Variants of a Minibinder Against Setaria Chlorophyllase

Target, chlorophyllase from Setaria: MEARRLEVSAQLLSVGAGRVVEVPLGYGRTKTSLKISGLIGIDPVAGQDKSSQVSPKILTYERSSLDIAMPVLVIGTGLSEQKRHELLPGSACAPKDVNHREFYRECKPPCYHFVTRDYGHLDMLDDEYAAALFRYFCKEGKNCKEIMRRSVAGIMVAFLKAVLSGEDGDLRVIVKDPGLAPAKLNPVEYRLA

Starting binder: MSIFARVPSDDPDKTYYLRIYIDEDGDIVVELRDEDGNEVDVDELIVVLPSYNGSIWILIIRR

Backbone model:
Amino acid sequence: MEARRLEVSAQLLSVGAGRVVEVPLGYGRTKTSLKISGLIGIDPVAGQDKSSQVSPKILTYERSSLDIAMPVLVIGTGLSEQKRHELLPGSACAPKDVNHREFYRECKPPCYHFVTRDYGHLDMLDDEYAAALFRYFCKEGKNCKEIMRRSVAGIMVAFLKAVLSGEDGDLRVIVKDPGLAPAKLNPVEYRLA
Amino acid sequence: MSIFARVPSDDPDKTYYLRIYIDEDGDIVVELRDEDGNEVDVDELIVVLPSYNGSIWILIIRR
């Protein structure tokens, strides 16, 4: 039987909107020859606030509490915890305490956290695939989204090389010199052990 | 519990079905099947799981 591979690219981020599918990160072991070897979370959100997480509840608010044995990359957006307009009802699209910052905090090493400072929660998605309602409630960046998408794609490729090939050179370069990315990255953090 | 997703491929004529679940022994089981229900023999698989809240999770799966 022929081996197959799904291509990883910036355009994977534009694959059509699916159901919310959240993998239970703190449980289980694989029984098959196929194993989950790495995980990428792009602007992850667990709910509206600490007390209103979407089921199943993943965040425990304990550092390094996610019991998974694989490298994790967390991509965040810097504007996602702001409301689009201060007077709008409801929460930001990725509220404080339930967003990428807390997901990263709860990861075990090896883990990486890169934040595209000047972009918002839905800026990774093609405009046609973002729900119109979310666009009204999500803070957007004012900069060219292609710059962000290229920057994130480069980070993801560097992470894939480390996970699939054991070659972490590109990751080491990016974490040491984030200014090499076309988009402004802040913060950039990681734990290896 | 289980997670079910249709997985796009480079071949526009093919759709794969991914199932991830926790069995009775507590082990994570990863299954990939074609449209006929046959297991697909792959070395590596990258699965993109967008959610309705705008998050995207990407699974890196290998033999």

Every structure here, and every gain, loss or unchanged outcome, is a computational estimate rather than a measurement.

1. Q: With the starting binder as the baseline, what do D23Q, I46K, S55N and R63Q do? A: They are predicted to destabilize the complex severely, so the baseline stays. No reliable pose emerges, leaving only the old contacts as clues. Binder Asp23 forms a salt bridge with target Lys31, which neutral glutamine cannot do, and binder Ser55 hydrogen-bonds to the target backbone at Asp43 and Val45. Lysine at 46 may also put a charge near hydrophobic target Leu160.

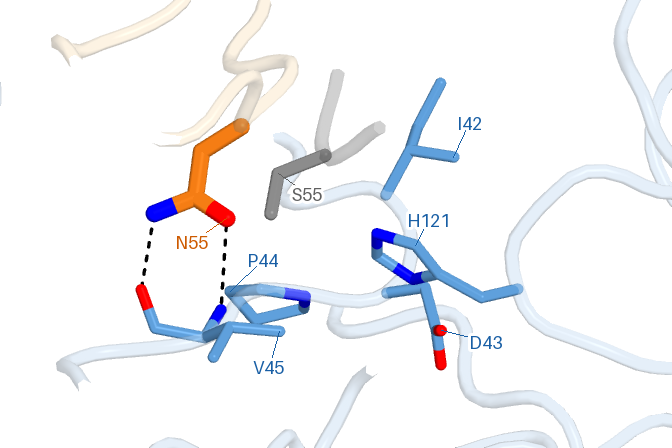
S55N, with the old side chain gray, the new one orange, and target Ile42, Asp43, Pro44, Val45 and His121 blue. These views use one predicted model apiece and draw its polar contacts as dashes; the description keeps to bonds found in a majority of the models.

2. Q: How does a variant with D10P, D25E, V48I and I61V fare? A: Predicted stability is about the same, and the edits are dropped. The pose shifts, and binder positions 23 and 25 lose their salt bridges to target Lys31. The shorter Val61 keeps target Leu34 but loses Ile36, while binder Arg63 gains a hydrogen bond to the target's Thr32 backbone. Those salt bridges appear dispensable here.

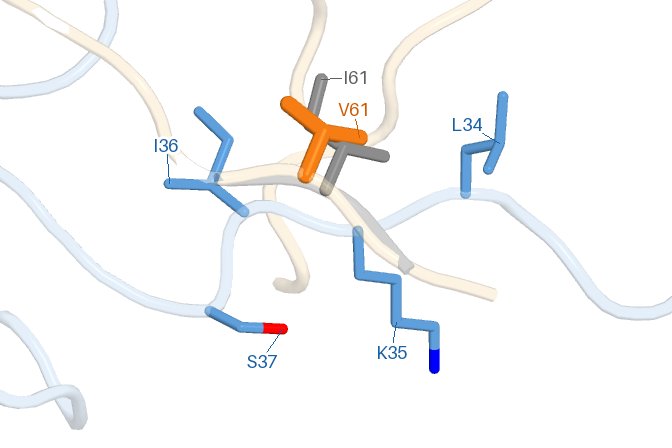
I61V beside target Leu34, Lys35, Ile36 and Ser37.

3. Q: What follows from I28T and I46V, in the binder's third and fourth strands? A: This pair is predicted to stabilize the complex and becomes the baseline. Binder Ile28 packs on target Tyr27 and pairs with the backbone at Arg29 and Lys31; in the shifted pose, the smaller, polar Thr28 rests on target Val23 instead. Position 46 grazes target Leu160 before and after. These contacts do not explain the gain.

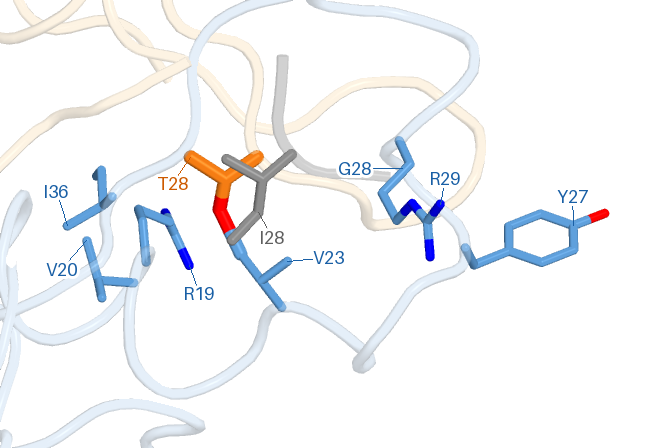
I28T among target Val20, Val23, Tyr27, Arg29 and Ile36.

4. Q: What about G26E with the loop edit Y52N? A: The predicted effect is neutral, so the baseline stands. Binder position 26 has no lasting target contact as either residue, and position 52 merely trades a faint touch on target Phe134 for one on Leu133. The tyrosine ring probably contributes little.

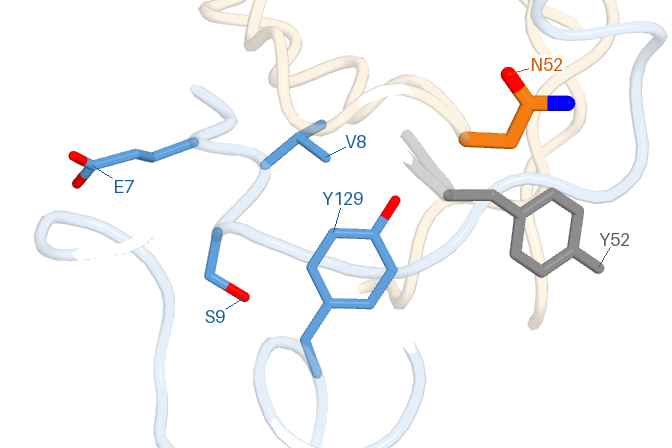
Y52N with target Glu7, Val8, Ser9 and Tyr129.

5. Q: What happens with A5S, D27E, N53L and R63I? A: The variant is predicted to destabilize the complex greatly and is discarded. Binder Leu53 gains packing on target Phe134, but its nonpolar side chain cannot keep asparagine's hydrogen bond to the Val45 backbone. Binder Glu27 loses contact with target Tyr27 and Gly28. As the pose shifts, binder Val30 and Val42 leave target Leu34, and new contacts at the binder's N-terminus apparently fail to compensate.

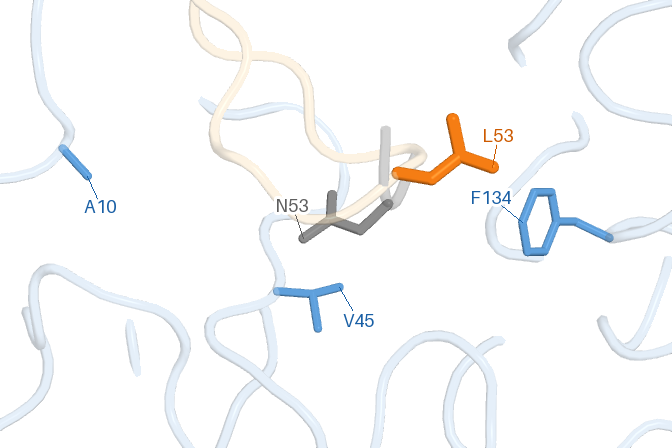
N53L near target Ala10, Val45 and Phe134.

6. Q: How do R6Q, D27V, T28I and G54W compare with the baseline? A: They are predicted to destabilize the complex and are not kept. Binder Gln6 removes a like-charge pairing with target Arg5, and Trp54 packs on target Leu122, Leu125 and Phe134. However, binder positions 27 and 28 lose their contacts, and binder Ser55 loses its hydrogen bond to target Asp43. A bulky ring replacing glycine may displace its neighbors.

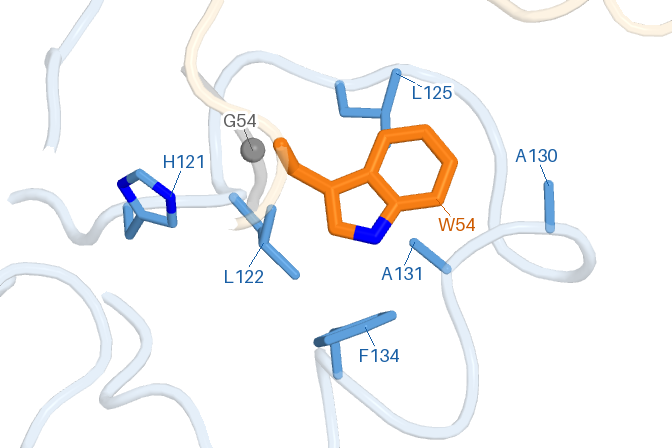
G54W with target His121, Leu122, Leu125 and Phe134.

7. Q: What is the effect of I3K plus Y52S? A: Predicted stability hardly changes, and the baseline remains. In the binder's first strand, position 3 swaps hydrophobic packing on target Leu12 and Gly16 for contact with Glu22, a plausible neighbor for lysine. Binder Ser52 only brushes the target, as tyrosine does. Binder Thr28 leaves target Val23, so gains and losses may cancel.

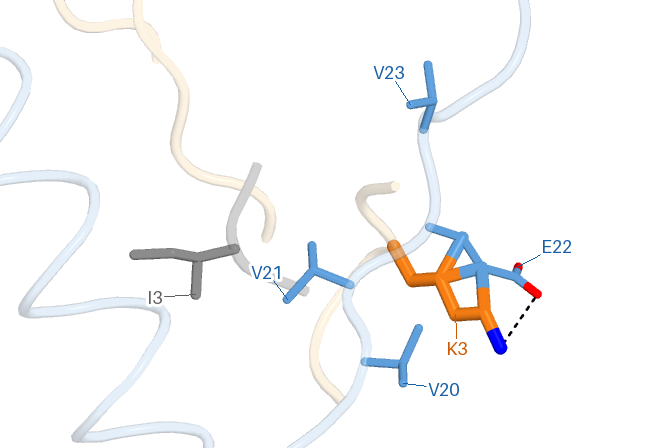
I3K near target Val20, Val21, Glu22 and Val23, with the old binder laid onto the new pose.

8. Q: Where do F4Y and L32Y leave the design? A: About where it stands in predicted stability, so neither is retained. Binder position 4 loses a faint contact with target Leu6, and position 32 still only skims target Leu34. Neither tyrosine finds a substantial partner, which may explain the neutral outcome.

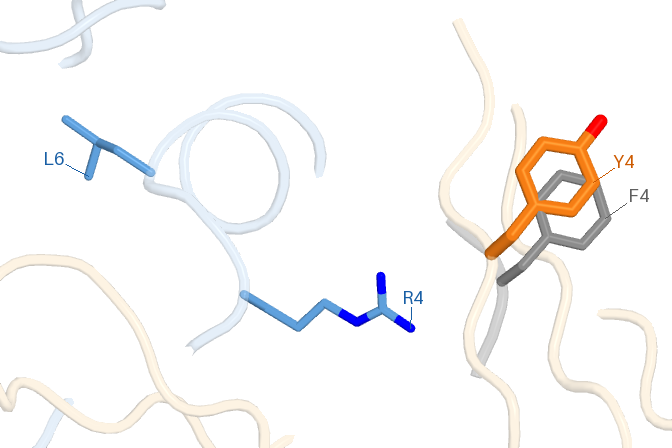
F4Y beside target Arg4 and Leu6.

9. Q: What comes of I22L, L32F, I61L and R62F? A: The predicted result is a tie, and the baseline holds. The binder adopts a different pose, with Leu22 on target Tyr129 and Phe32 on target Ala153, Met156, Val157 and Leu160. Binder Leu61 loosens its packing, and Phe62 loses arginine's hydrogen bonds to the target backbone at Val163 and Leu164. New hydrophobic contacts may offset those losses.

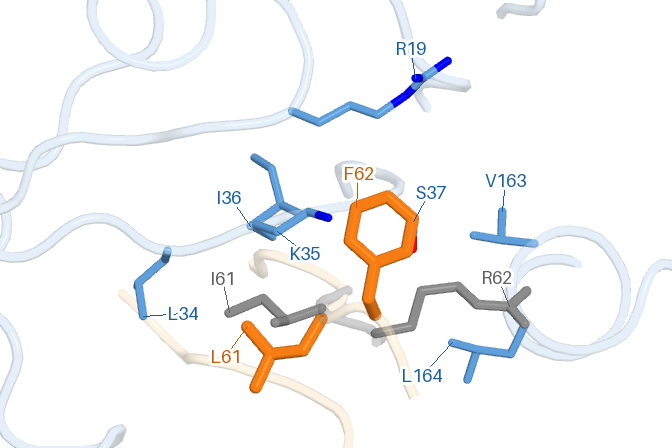
R62F and I61L with target Leu34, Lys35, Ile36, Ser37, Val163 and Leu164.

10. Q: What do L59T and R62T, both in the fifth strand, do? A: They are predicted to destabilize the complex sharply and are set aside. No trustworthy pose results. In the baseline, binder Leu59 lightly touches target Ile36, Gly38 and Leu39, while Arg62 reaches the target backbone at Val163 and Leu164. Threonine is probably too short for that reach, though either edit could be responsible.

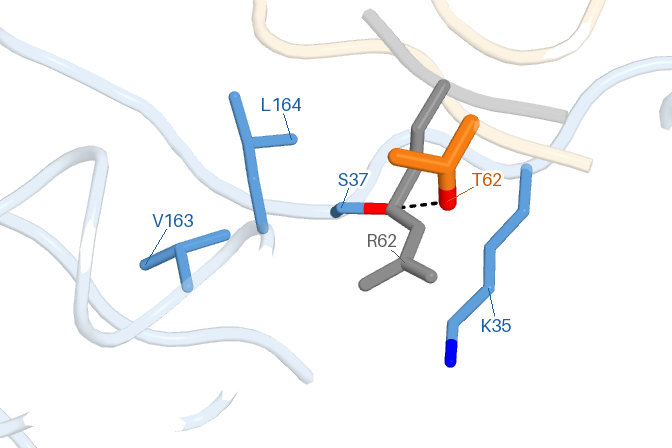
R62T with target Lys35, Ser37, Val163 and Leu164.

11. Q: How does the combination F4I, Y52S, N53D and I58V perform? A: It is predicted to stabilize the complex, and all four edits enter the baseline. Binder Ile4 packs on target Leu13, where phenylalanine only grazes Leu6. Binder Val58 preserves packing and backbone pairing with target Ile40, while Asp53 keeps its bond to target His121 but loses the one to Val45. The shifted pose adds packing on target Val23, Leu6 and Gly26. Broader packing may explain the gain, but no edit is isolated.

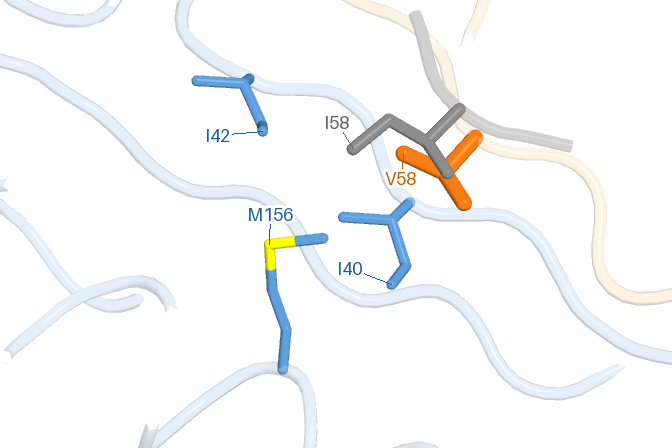
I58V beside target Ile40, Ile42 and Met156.

12. Q: What results from L32E, D53N, I56H and R62K? A: This variant is predicted to destabilize the complex markedly and is dropped. Binder Asn53 regains its bond to target Val45, and His56 keeps isoleucine's contacts, but puts a polar ring against hydrophobic target Ile42 and Leu125. Binder Lys62 loses target Ser37 and Val163, and Glu32 loses its light contacts with target Leu6 and Leu34. Polar groups near these greasy surfaces may be costly.

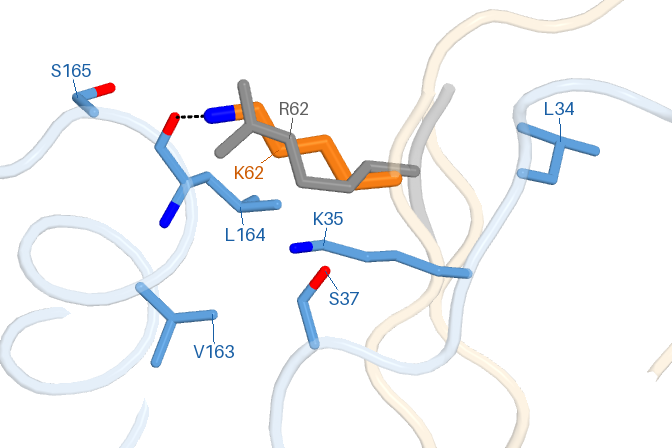
R62K with target Lys35, Ser37, Val163 and Leu164.

13. Q: What about L32I with R62N? A: The pair is predicted to destabilize the complex, leaving the baseline in place. Binder Ile32 packs more closely on target Leu34. The short Asn62 hydrogen-bonds to target Ser37 but gives up arginine's bonds to the Val163 and Leu164 backbone. Binder Tyr16 and Ile22 also lose packing as the pose shifts, and these losses seem to outweigh the gains.

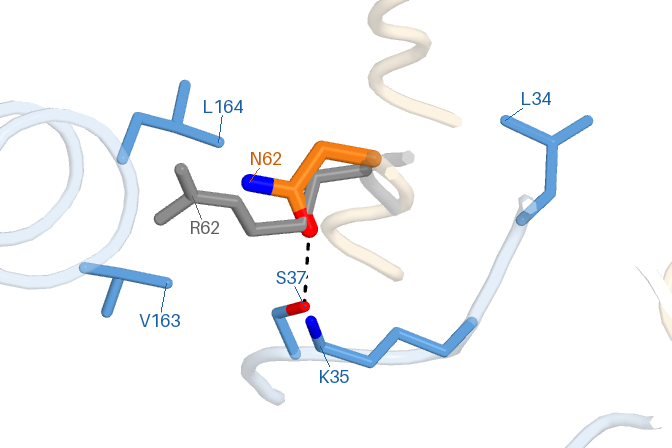
R62N beside target Lys35, Ser37, Val163 and Leu164.

14. Q: How do E44Q and S51T, in the fourth strand, affect the complex? A: They are predicted to destabilize it and are not adopted. Binder Glu44 forms a salt bridge with target Arg5 and pairs with the Leu6 backbone; Gln44 retains only packing on Leu164. Binder position 51 loses just a glancing contact with target Gly16. The missing charge is a likely cause, though binder Asp27 also loses its salt bridge to target Arg29.

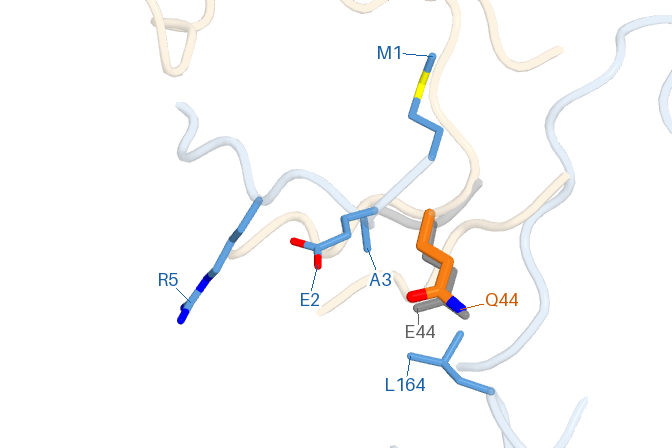
E44Q with target Glu2, Ala3, Arg5 and Leu164.

15. Q: What happens with G26I, T28W, E44Y and L45W? A: They are predicted to destabilize the complex heavily, so the baseline is unchanged. In the baseline, binder Gly26 and Thr28 pair with target Tyr27, and Thr28 also bonds to the target backbone at Val23 and Gly26. All these bonds disappear. Binder Tyr44 loses the salt bridge to target Arg5, and Trp45 loses target Leu6. The larger side chains probably obstruct close backbone approach.

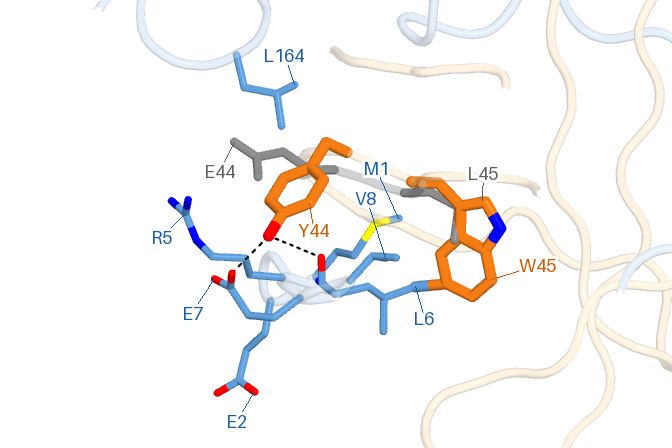
E44Y and L45W near target Arg5, Leu6, Val8 and Leu164.

16. Q: What do Y17W and I56P do? A: The variant is predicted to destabilize the complex and is not kept. Binder Trp17 gains packing on target Leu13, while Pro56 still packs on target Ile42 and Leu125 and keeps a backbone bond to Ile42. The contacts do not account for the loss. Proline lacks an amide hydrogen and generally suits strands poorly, which may matter.

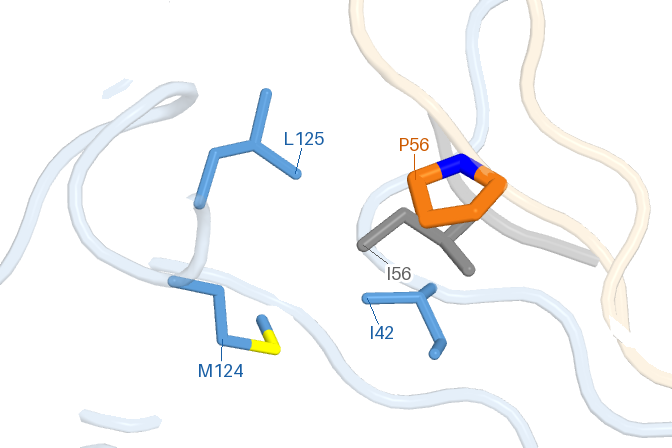
I56P beside target Ile42, Met124 and Leu125.

17. Q: How does V30L fare alongside R62N? A: Together they are predicted to destabilize the complex, and the baseline stays. Binder Leu30 adds target Ile36 to its packing on Leu34, but binder Gly26 and Thr28 lose hydrogen bonds to the target backbone. Binder Asn62 again trades the bonds to target Val163 and Leu164 for one to Ser37. Both R62N variants fall behind, implicating that edit without isolating it.

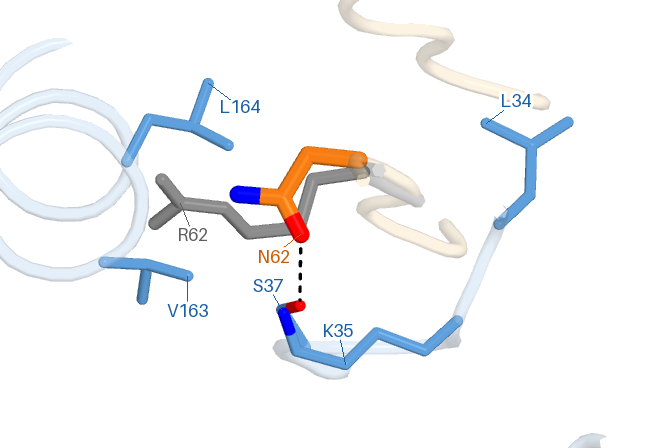
R62N with target Leu34, Lys35, Ser37, Val163 and Leu164.

The best design is variant 11, which carries F4I, I28T, I46V, Y52S, N53D and I58V and is predicted to form a far more stable complex than the starting binder.

Final binder: MSIIARVPSDDPDKTYYLRIYIDEDGDTVVELRDEDGNEVDVDELVVVLPSSDGSIWVLIIRR

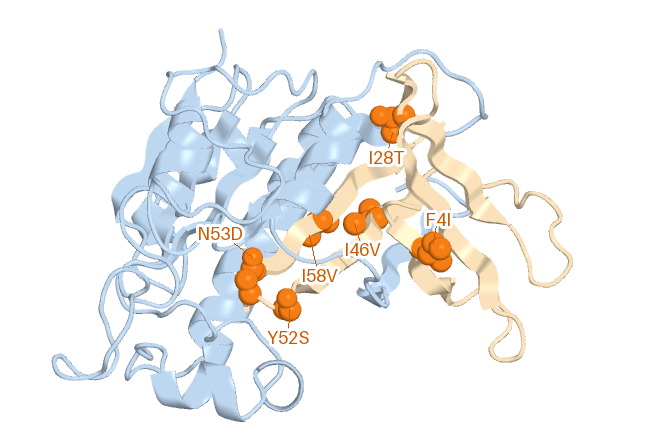
The whole final complex, with the target pale blue, the binder pale orange and side chains that differ from the start as orange spheres.

What does this target want from a binder? The predictions favor backbone pairing supported by hydrophobic side chains. Binder positions 56, 58, 60 and 62 pair with the target strand from Lys35 to Ile42, and positions 44, 46 and 48 pair with target Leu6 and Val8. Branched aliphatic residues suit 46, 56, 58 and 60. Binder Trp57 and Ile60 pack extensively, against target residues including Phe103 and Phe159 respectively, although neither is tested by an edit.

Around that core, the predictions favor an acidic residue at binder position 44 facing target Arg5, arginine at 62 reaching the backbone of target Val163 and Leu164, and small residues at 26 and 28, where glycine and threonine sit close to the target's Tyr27 loop. Position 52 tolerates small polar residues. They disfavor variants with bulk at 26, 28, 45 or 54, proline or histidine at 56, or a short polar residue at 62. Because the edits always come in groups, each of these preferences remains an inference.